# An antibody Fv against an archaeal uS10 domain

The starting design is an antibody Fv modelled against the small ribosomal subunit protein uS10 domain-containing protein of a Thermoprotei archaeon. Every structure and outcome here is computed rather than measured.

Target: MIVIRIQSTVYEDMYTLCSEIADMCKKLGINVKGPIYLPTKVLVLKYRRRKKLKVYRCKMFIECNESEFRRLLKTIEIPKTIRMEITVTRASHRESTH

Starting design: VH: EVQLVESGGGLVQPGGSLRLSCAASGFTDSIYYMHWVRQAPGKGLEWVARIFTGSGFARYADSVKGRFTISADTSKNTAYLQMNSLRAEDTAVYYCAKGPILDEGQTLDVWGQGTLVTVSS VL: DIQMTQSPSSLSASVGDRVTITCRASQDIYYLGDDYLAWYQQKPGKAPKLLIYWASNLQSGVPSRFSGSGSGTDFTLTISSLQPEDFATYYCQQSYQSPWTFGQGTKVEIK

In silico complex, binder last:
Amino acid sequence: MIVIRIQSTVYEDMYTLCSEIADMCKKLGINVKGPIYLPTKVLVLKYRRRKKLKVYRCKMFIECNESEFRRLLKTIEIPKTIRMEITVTRASHRESTH
Amino acid sequence: EVQLVESGGGLVQPGGSLRLSCAASGFTDSIYYMHWVRQAPGKGLEWVARIFTGSGFARYADSVKGRFTISADTSKNTAYLQMNSLRAEDTAVYYCAKGPILDEGQTLDVWGQGTLVTVSS
Amino acid sequence: DIQMTQSPSSLSASVGDRVTITCRASQDIYYLGDDYLAWYQQKPGKAPKLLIYWASNLQSGVPSRFSGSGSGTDFTLTISSLQPEDFATYYCQQSYQSPWTFGQGTKVEIK
């Protein structure tokens, strides 16, 4: 089980990447849960700047091993604005993760 | 044998429109990425656009953003390039090209013969 | 955008010569264990043909006299013993980031 968390300050980059990963998984017969679009985070910038930075977030659960996930990532272009956190888990309860 | 055949090229006036087609044959698997690459007379290769077939997500070169639209019809194994607001600098041979599904990088391993687009008064 | 710069722009060589063409990317194109660099051959009036993928892997059906090397930003295509059919223009291309970009090409003329 691979859990990915994708975030970006550019909404389109987050949305299209998550959609592309999900579509590729579907095409390859890899079970996926999500994309789950999480609440937008707001970050306060440095002193003297009253601007707020929005961070758009997505979470996905991908039923593949690390090797299969690495192959998938090598076929998909990841925008520079993307921060991706990858967690490898061994699912013990399918109902709890579905 | 995998084959790509372009069509729809021709002579068009500046500001005009053309739609190119790329018919794919010789395989039964889904196409993951289809590309358009152009070559102006006597010049080098320029990547134009790509689409992931089936879902429709596309990327474009800056020189064509907002003017060109790549699309695909998976039921016909055909990709299209809708070219609007054409300029003289869009004059080129347009190739469609396909990359492998996995394991050989993001490369263009099958190419069509090309179709000539001429934008001239 | 990633600029790809080839050198030389053209060369003339004799059959049997060793030919070397270089390609430099404006930034590192290494990702997940591979360099996203391809080499293509194009003969006049024909579509390009893939020679090398991931910087150094020979495409099926390509003669073994072709080889690719380099990593990061600096890459080389080598033809170990030039043949008459190798008269062509050669292009490097990065597929690391959109827009995908080609080098300006290297024309190889055989005397």

Numbering runs sequentially along each chain. Binder residues are marked VH or VL, and unmarked residues belong to the target. VH Y32, Y33, F52 and F57 cover the helix bearing E20, D23, M24 and K27. A second helix, R70 to T75, meets CDR-H3 and CDR-L1, with salt bridges from VH D103 to R71 and VL D34 to K74. In the adjoining loop, E77 meets VH R50 and VL S98.

Each candidate is built from, and compared with, the incumbent, the best design so far.

## Both helices and the adjoining loop

VH S55N + VL W54E gives a large predicted loss. Beforehand, VH S55 grazes D23 and VL W54 lies against K74. The candidate has no reliable pose, so lost aromatic packing is only a possible cause.

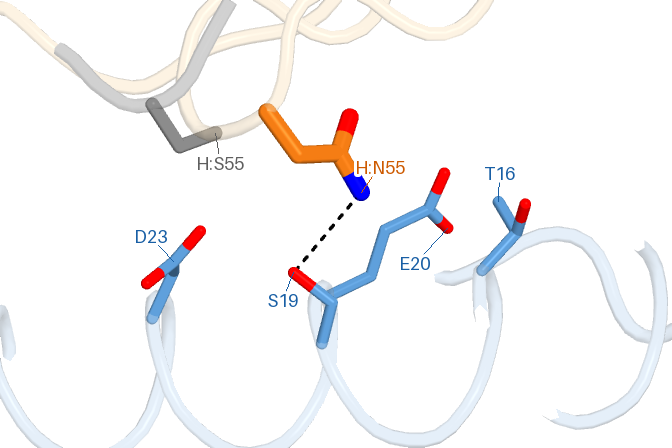
VH S55N near target T16, S19, E20 and D23, with the old side chain gray, the new one orange and target residues blue. Dashes in these pictures mark polar contacts in a single prediction; some don't hold up in repeat predictions, and the text doesn't count them.

VL L32E + VL Y96F is strongly disfavored by the calculation. VL L32 packs against L73 and K74, while VL Y96 only brushes E77. Charge may suit the leucine's site poorly, but the complex is too uncertain to tell.

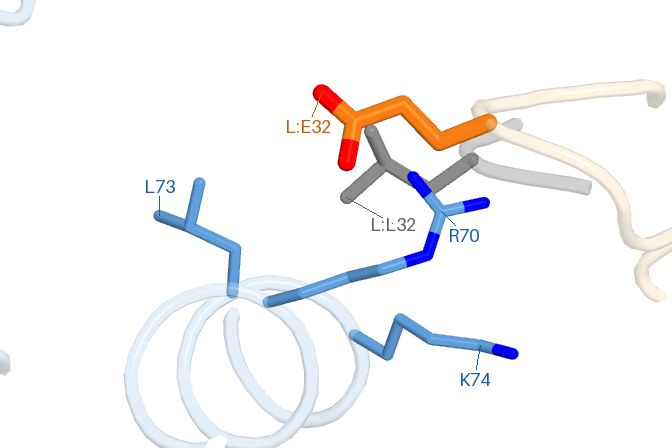
VL L32E, laid onto the earlier pose, with target R70, L73 and K74.

With VH Q106R, predicted affinity increases. The glutamine hydrogen-bonds to the T75 backbone, whereas arginine reaches the backbone of K74, T75 and I76 and rests against E77. Its longer, donor-rich side chain probably suits the carbonyls exposed where the helix ends. VL W100 also gains a hydrogen bond to E77. This candidate becomes the incumbent.

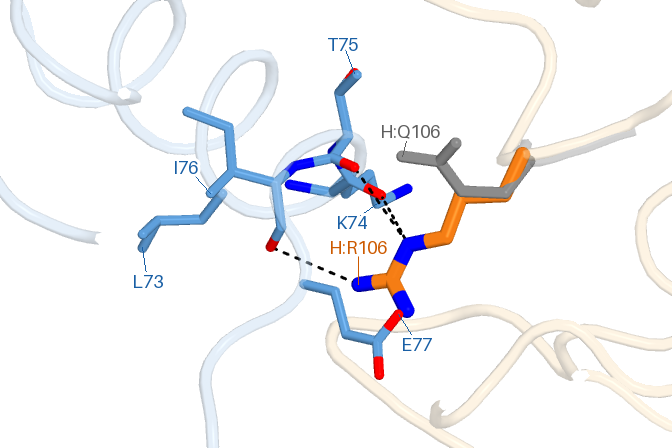
VH Q106R beside target residues L73 through E77.

VH F52Y leaves the prediction essentially unchanged. The ring still covers E20, D23 and M24, adding hydrogen bonds to D23 and the M24 backbone, while VH S55 loses its bond to D23. These changes may offset each other, and the incumbent stays.

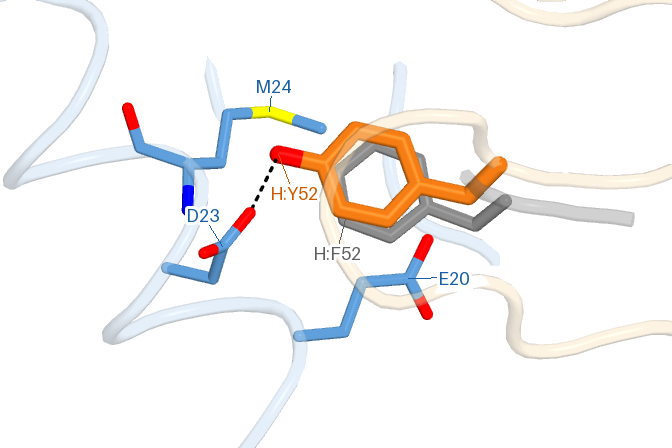
VH F52Y with target E20, D23 and M24.

## CDR-H3, CDR-L1 and their surroundings

For VH L102H + VL Y36S, the predicted effect is strongly negative. In the incumbent, VH L102 sits against L28 and R71, and VL Y36 packs against K74 and bonds to its backbone. Both replacements are more polar and could weaken packing, though no dependable pose emerges.

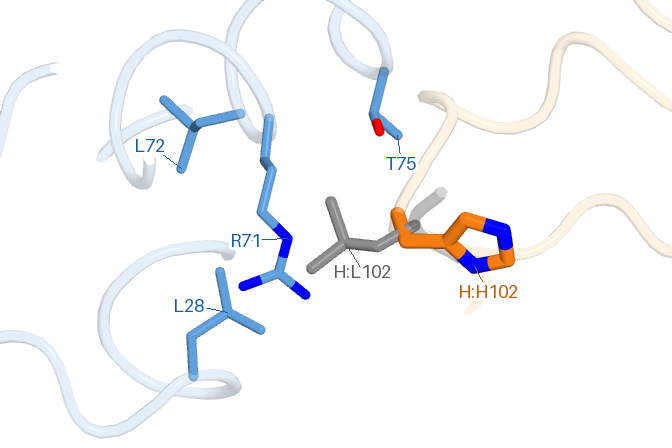
VH L102H, laid onto the earlier pose, with target L28, R71, L72 and T75.

VH I101L + VL Y36F is about level by the score and is not kept. Leucine preserves the isoleucine's packing on M24 and K27 and its backbone bond to T75. Phenylalanine still lies against K74 but cannot hydrogen-bond, suggesting that the hydroxyl is dispensable here.

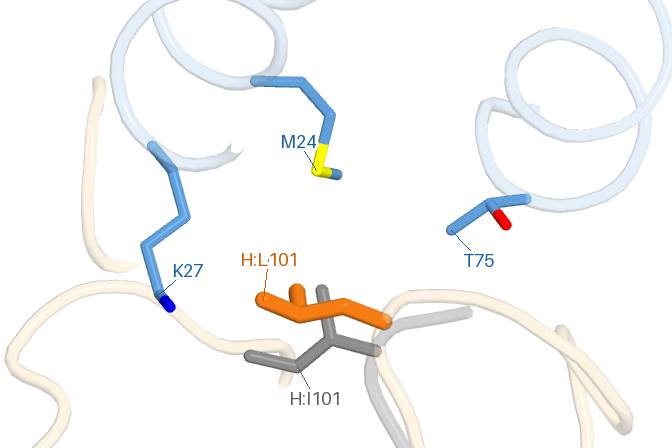
VH I101L with target M24, K27 and T75.

VH I31D + VH R59Y brings a predicted loss. Aspartate touches K27 as isoleucine did, without a salt bridge. Tyrosine gives up the arginine's hydrogen bond to the E77 backbone and only skims E77 and P79. That lost bond is a plausible, unisolated cause.

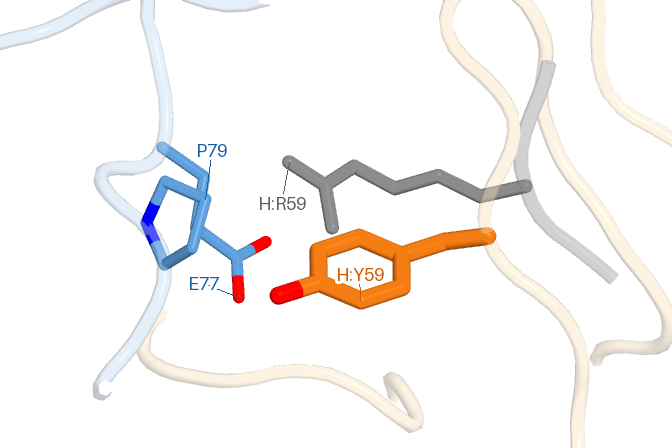
VH R59Y near target E77 and P79.

Predicted affinity holds steady with VL L32N, which is set aside. The leucine's packing on R70, L73 and K74 disappears, but asparagine maintains hydrogen bonds with R70 and K74. A neutral polar residue apparently can serve here.

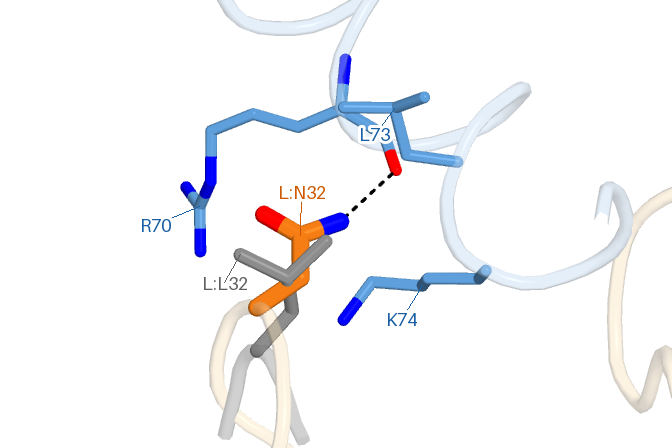
VL L32N with target R70, L73 and K74.

The calculation is indifferent to VH I101H + VL G33E, so the incumbent remains. Histidine exchanges packing on M24 and K27 and a bond to T75 for a backbone bond to K27. Glutamate, like glycine, hardly reaches R70. The VH D103 bridge to R71 also goes, so the contacts do not explain the tie.

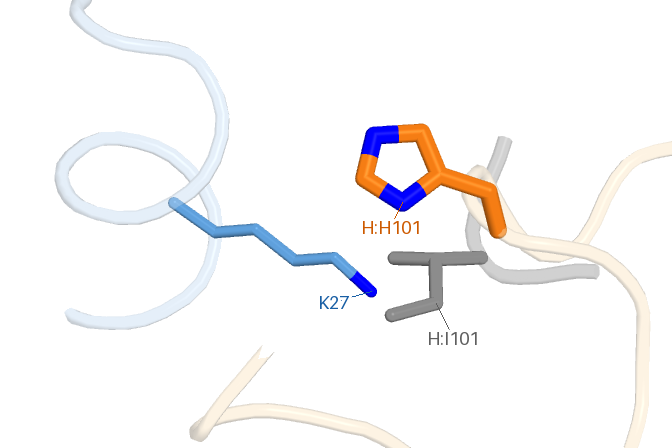
VH I101H with target K27, the old binder laid onto the new pose.

Predicted affinity decreases sharply with VH R106E + VL Y36F, and no trustworthy pose is found. Since VL Y36F was tolerated in another pair, suspicion falls on the glutamate. It cannot donate the arginine's hydrogen bonds to the K74–I76 backbone and may repel E77.

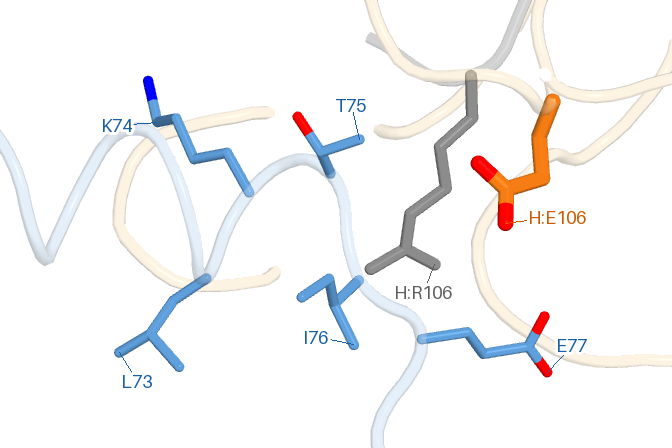
VH R106E, laid onto the earlier pose, with target L73 through E77.

VH F57T + VH R106Y is far inferior by the score. It removes both the ring lying on T16 and the arginine's backbone network. Tyrosine probably cannot reproduce that network, but with the pose unresolved, either mutation could be responsible.

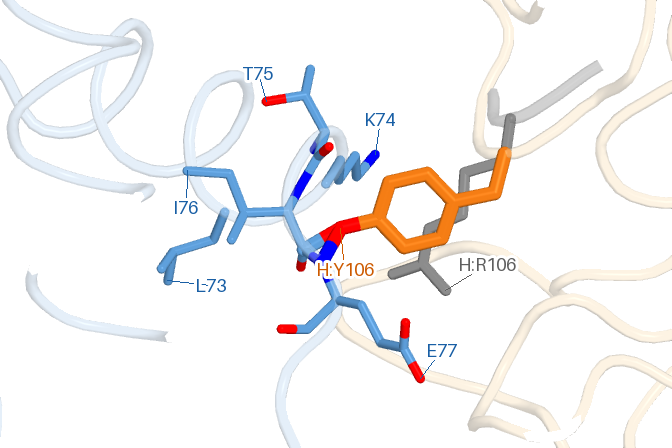
VH R106Y with target L73 through E77.

## The heavy-chain loops along the helices

VH I31S + VH G99Q yields a predicted gain and is carried forward. Serine retains contact with K27, and glutamine just reaches T75, where glycine had no steady contact. Nearby, VH E104 takes over the R71 salt bridge from VH D103, whose backbone now bonds to T75 as VH I101's bond is lost. The benefit may come from CDR-H3 settling differently, and neither mutation can be credited alone.

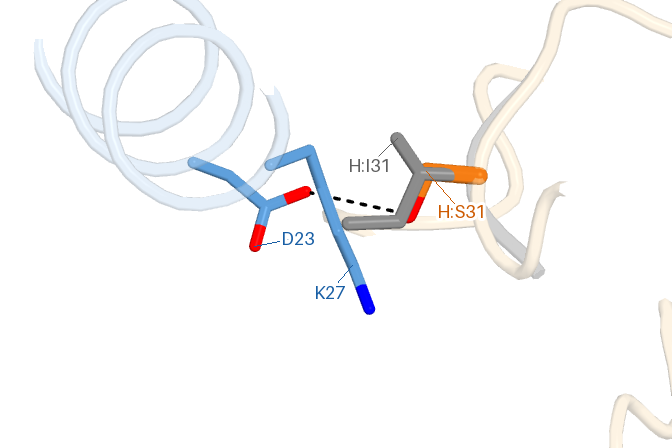
VH I31S near target D23 and K27.

The predicted effect of VH S55I + VL L32G is negative. Isoleucine packs on S19, E20 and D23, where serine only grazed D23. Glycine, however, loses the leucine's packing on L73 and K74 and its backbone bonds to R70 and K74. The tolerated asparagine kept hydrogen bonds there, so losing the anchor altogether may be the cost.

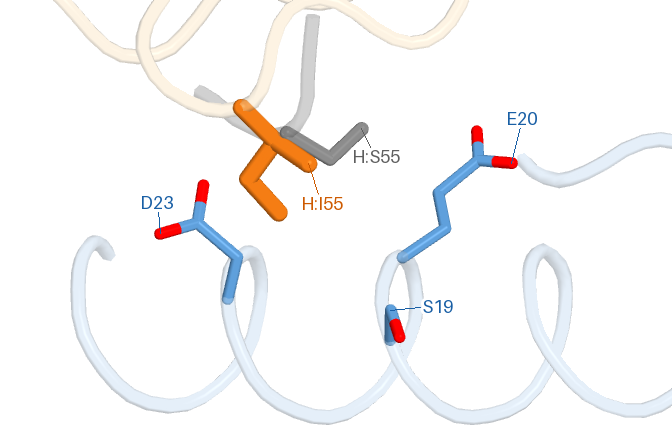
VH S55I with target S19, E20 and D23.

VH F57L produces no clear predicted change and is not adopted. Packing shifts from Y15 and T16 to S19 and E20, suggesting that another hydrophobic side chain can find room along this helix.

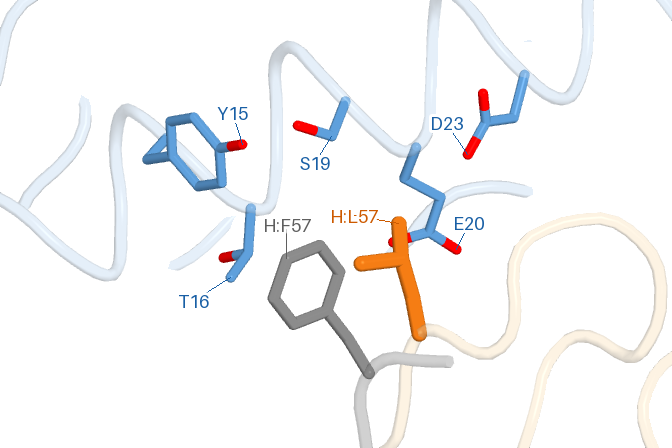
VH F57L with target Y15, T16, S19, E20 and D23.

With VH F52L + VL Y36M, the predicted effect is neutral and the incumbent stands. Leucine makes only glancing contact with E20 and D23 and leaves M24, while methionine loses the bond to the K74 backbone. New packing of VL Y31 on K74 may partly compensate.

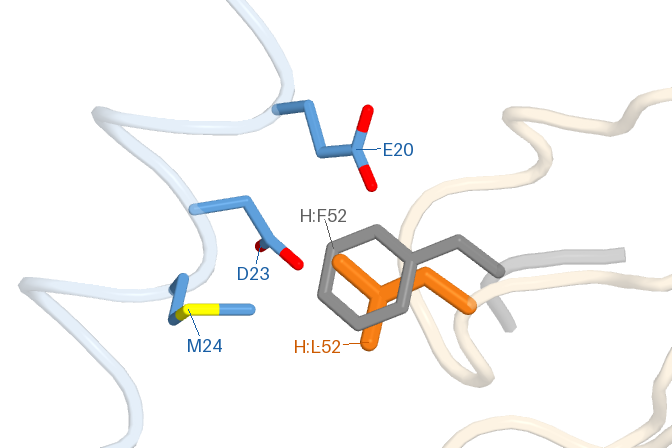
VH F52L with target E20, D23 and M24.

VH Y32E + VH G54L is favored by the calculation and becomes the incumbent. The tyrosine had no steady contact by this stage, whereas glutamate forms a salt bridge with K27. Leucine packs against D23 and K27, where glycine scarcely met D23. VH R50 also switches from E77 to E20. Charge pairing and added packing may both contribute.

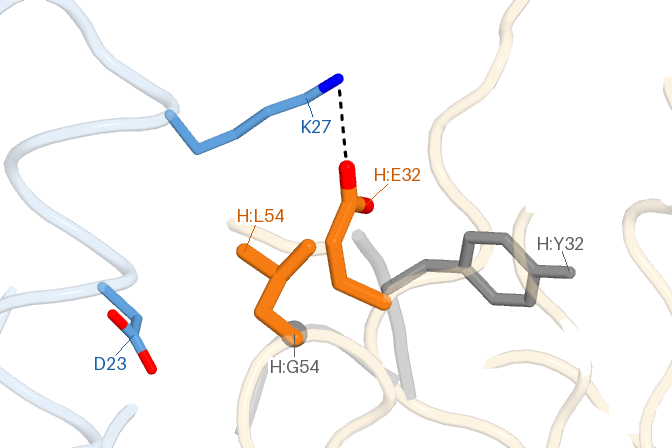
VH G54L and VH Y32E with target D23 and K27.

VH S31I + VH L108P shows neither a predicted gain nor a loss, and is not retained. Neither position holds a steady target contact before or after, which fits the tie, although some contacts shift elsewhere.

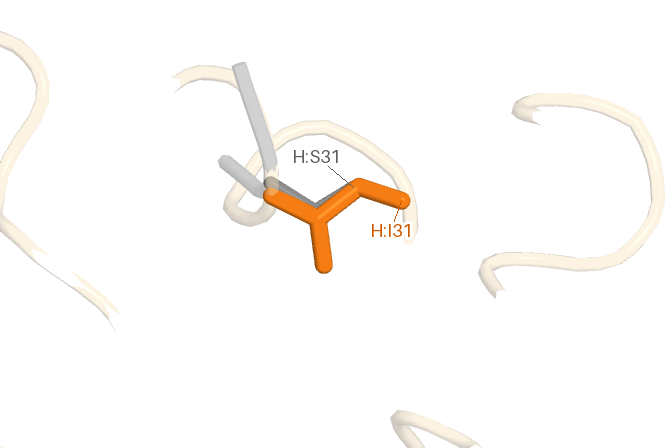
VH S31I, with no target residue close enough to be drawn.

## What the target asks of a binder

The best design carries VH I31S + Y32E + G54L + G99Q + Q106R, with VL unchanged. It is far superior to the start by the score, and its predicted interface is moderately confident.

Final design: VH: EVQLVESGGGLVQPGGSLRLSCAASGFTDSSEYMHWVRQAPGKGLEWVARIFTLSGFARYADSVKGRFTISADTSKNTAYLQMNSLRAEDTAVYYCAKQPILDEGRTLDVWGQGTLVTVSS VL: DIQMTQSPSSLSASVGDRVTITCRASQDIYYLGDDYLAWYQQKPGKAPKLLIYWASNLQSGVPSRFSGSGSGTDFTLTISSLQPEDFATYYCQQSYQSPWTFGQGTKVEIK

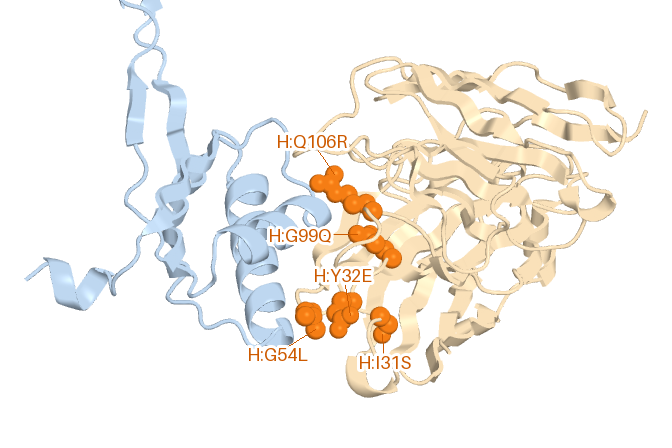
The final complex, target pale blue and binder pale orange, with side chains that differ from the start as orange spheres.

The clearest predicted preference is for arginine at VH 106, donating hydrogen bonds to the K74–I76 backbone. Around it, the predictions favor complementary charges: VH D29 and E32 for K27, VH D103 for R71, VL D34 for K74, and VH R50 and R59 for E20 and E77.

The modelled packing comes from aromatic or aliphatic side chains: VH Y33, F52, L54, F57 and I101 along the first helix, VH L102 between the helices, and VL Y36 and W54 against K74. VH 52, 57 and 101 tolerate some substitution, and VL 32 accepts leucine or asparagine.

The predictions argue against replacing VH R106 or R59, putting glutamate or glycine at VL 32, and swapping VH L102, VL Y36 or VL W54 for the more polar residues tried. These warnings come from paired mutations, so each individual cause remains an inference.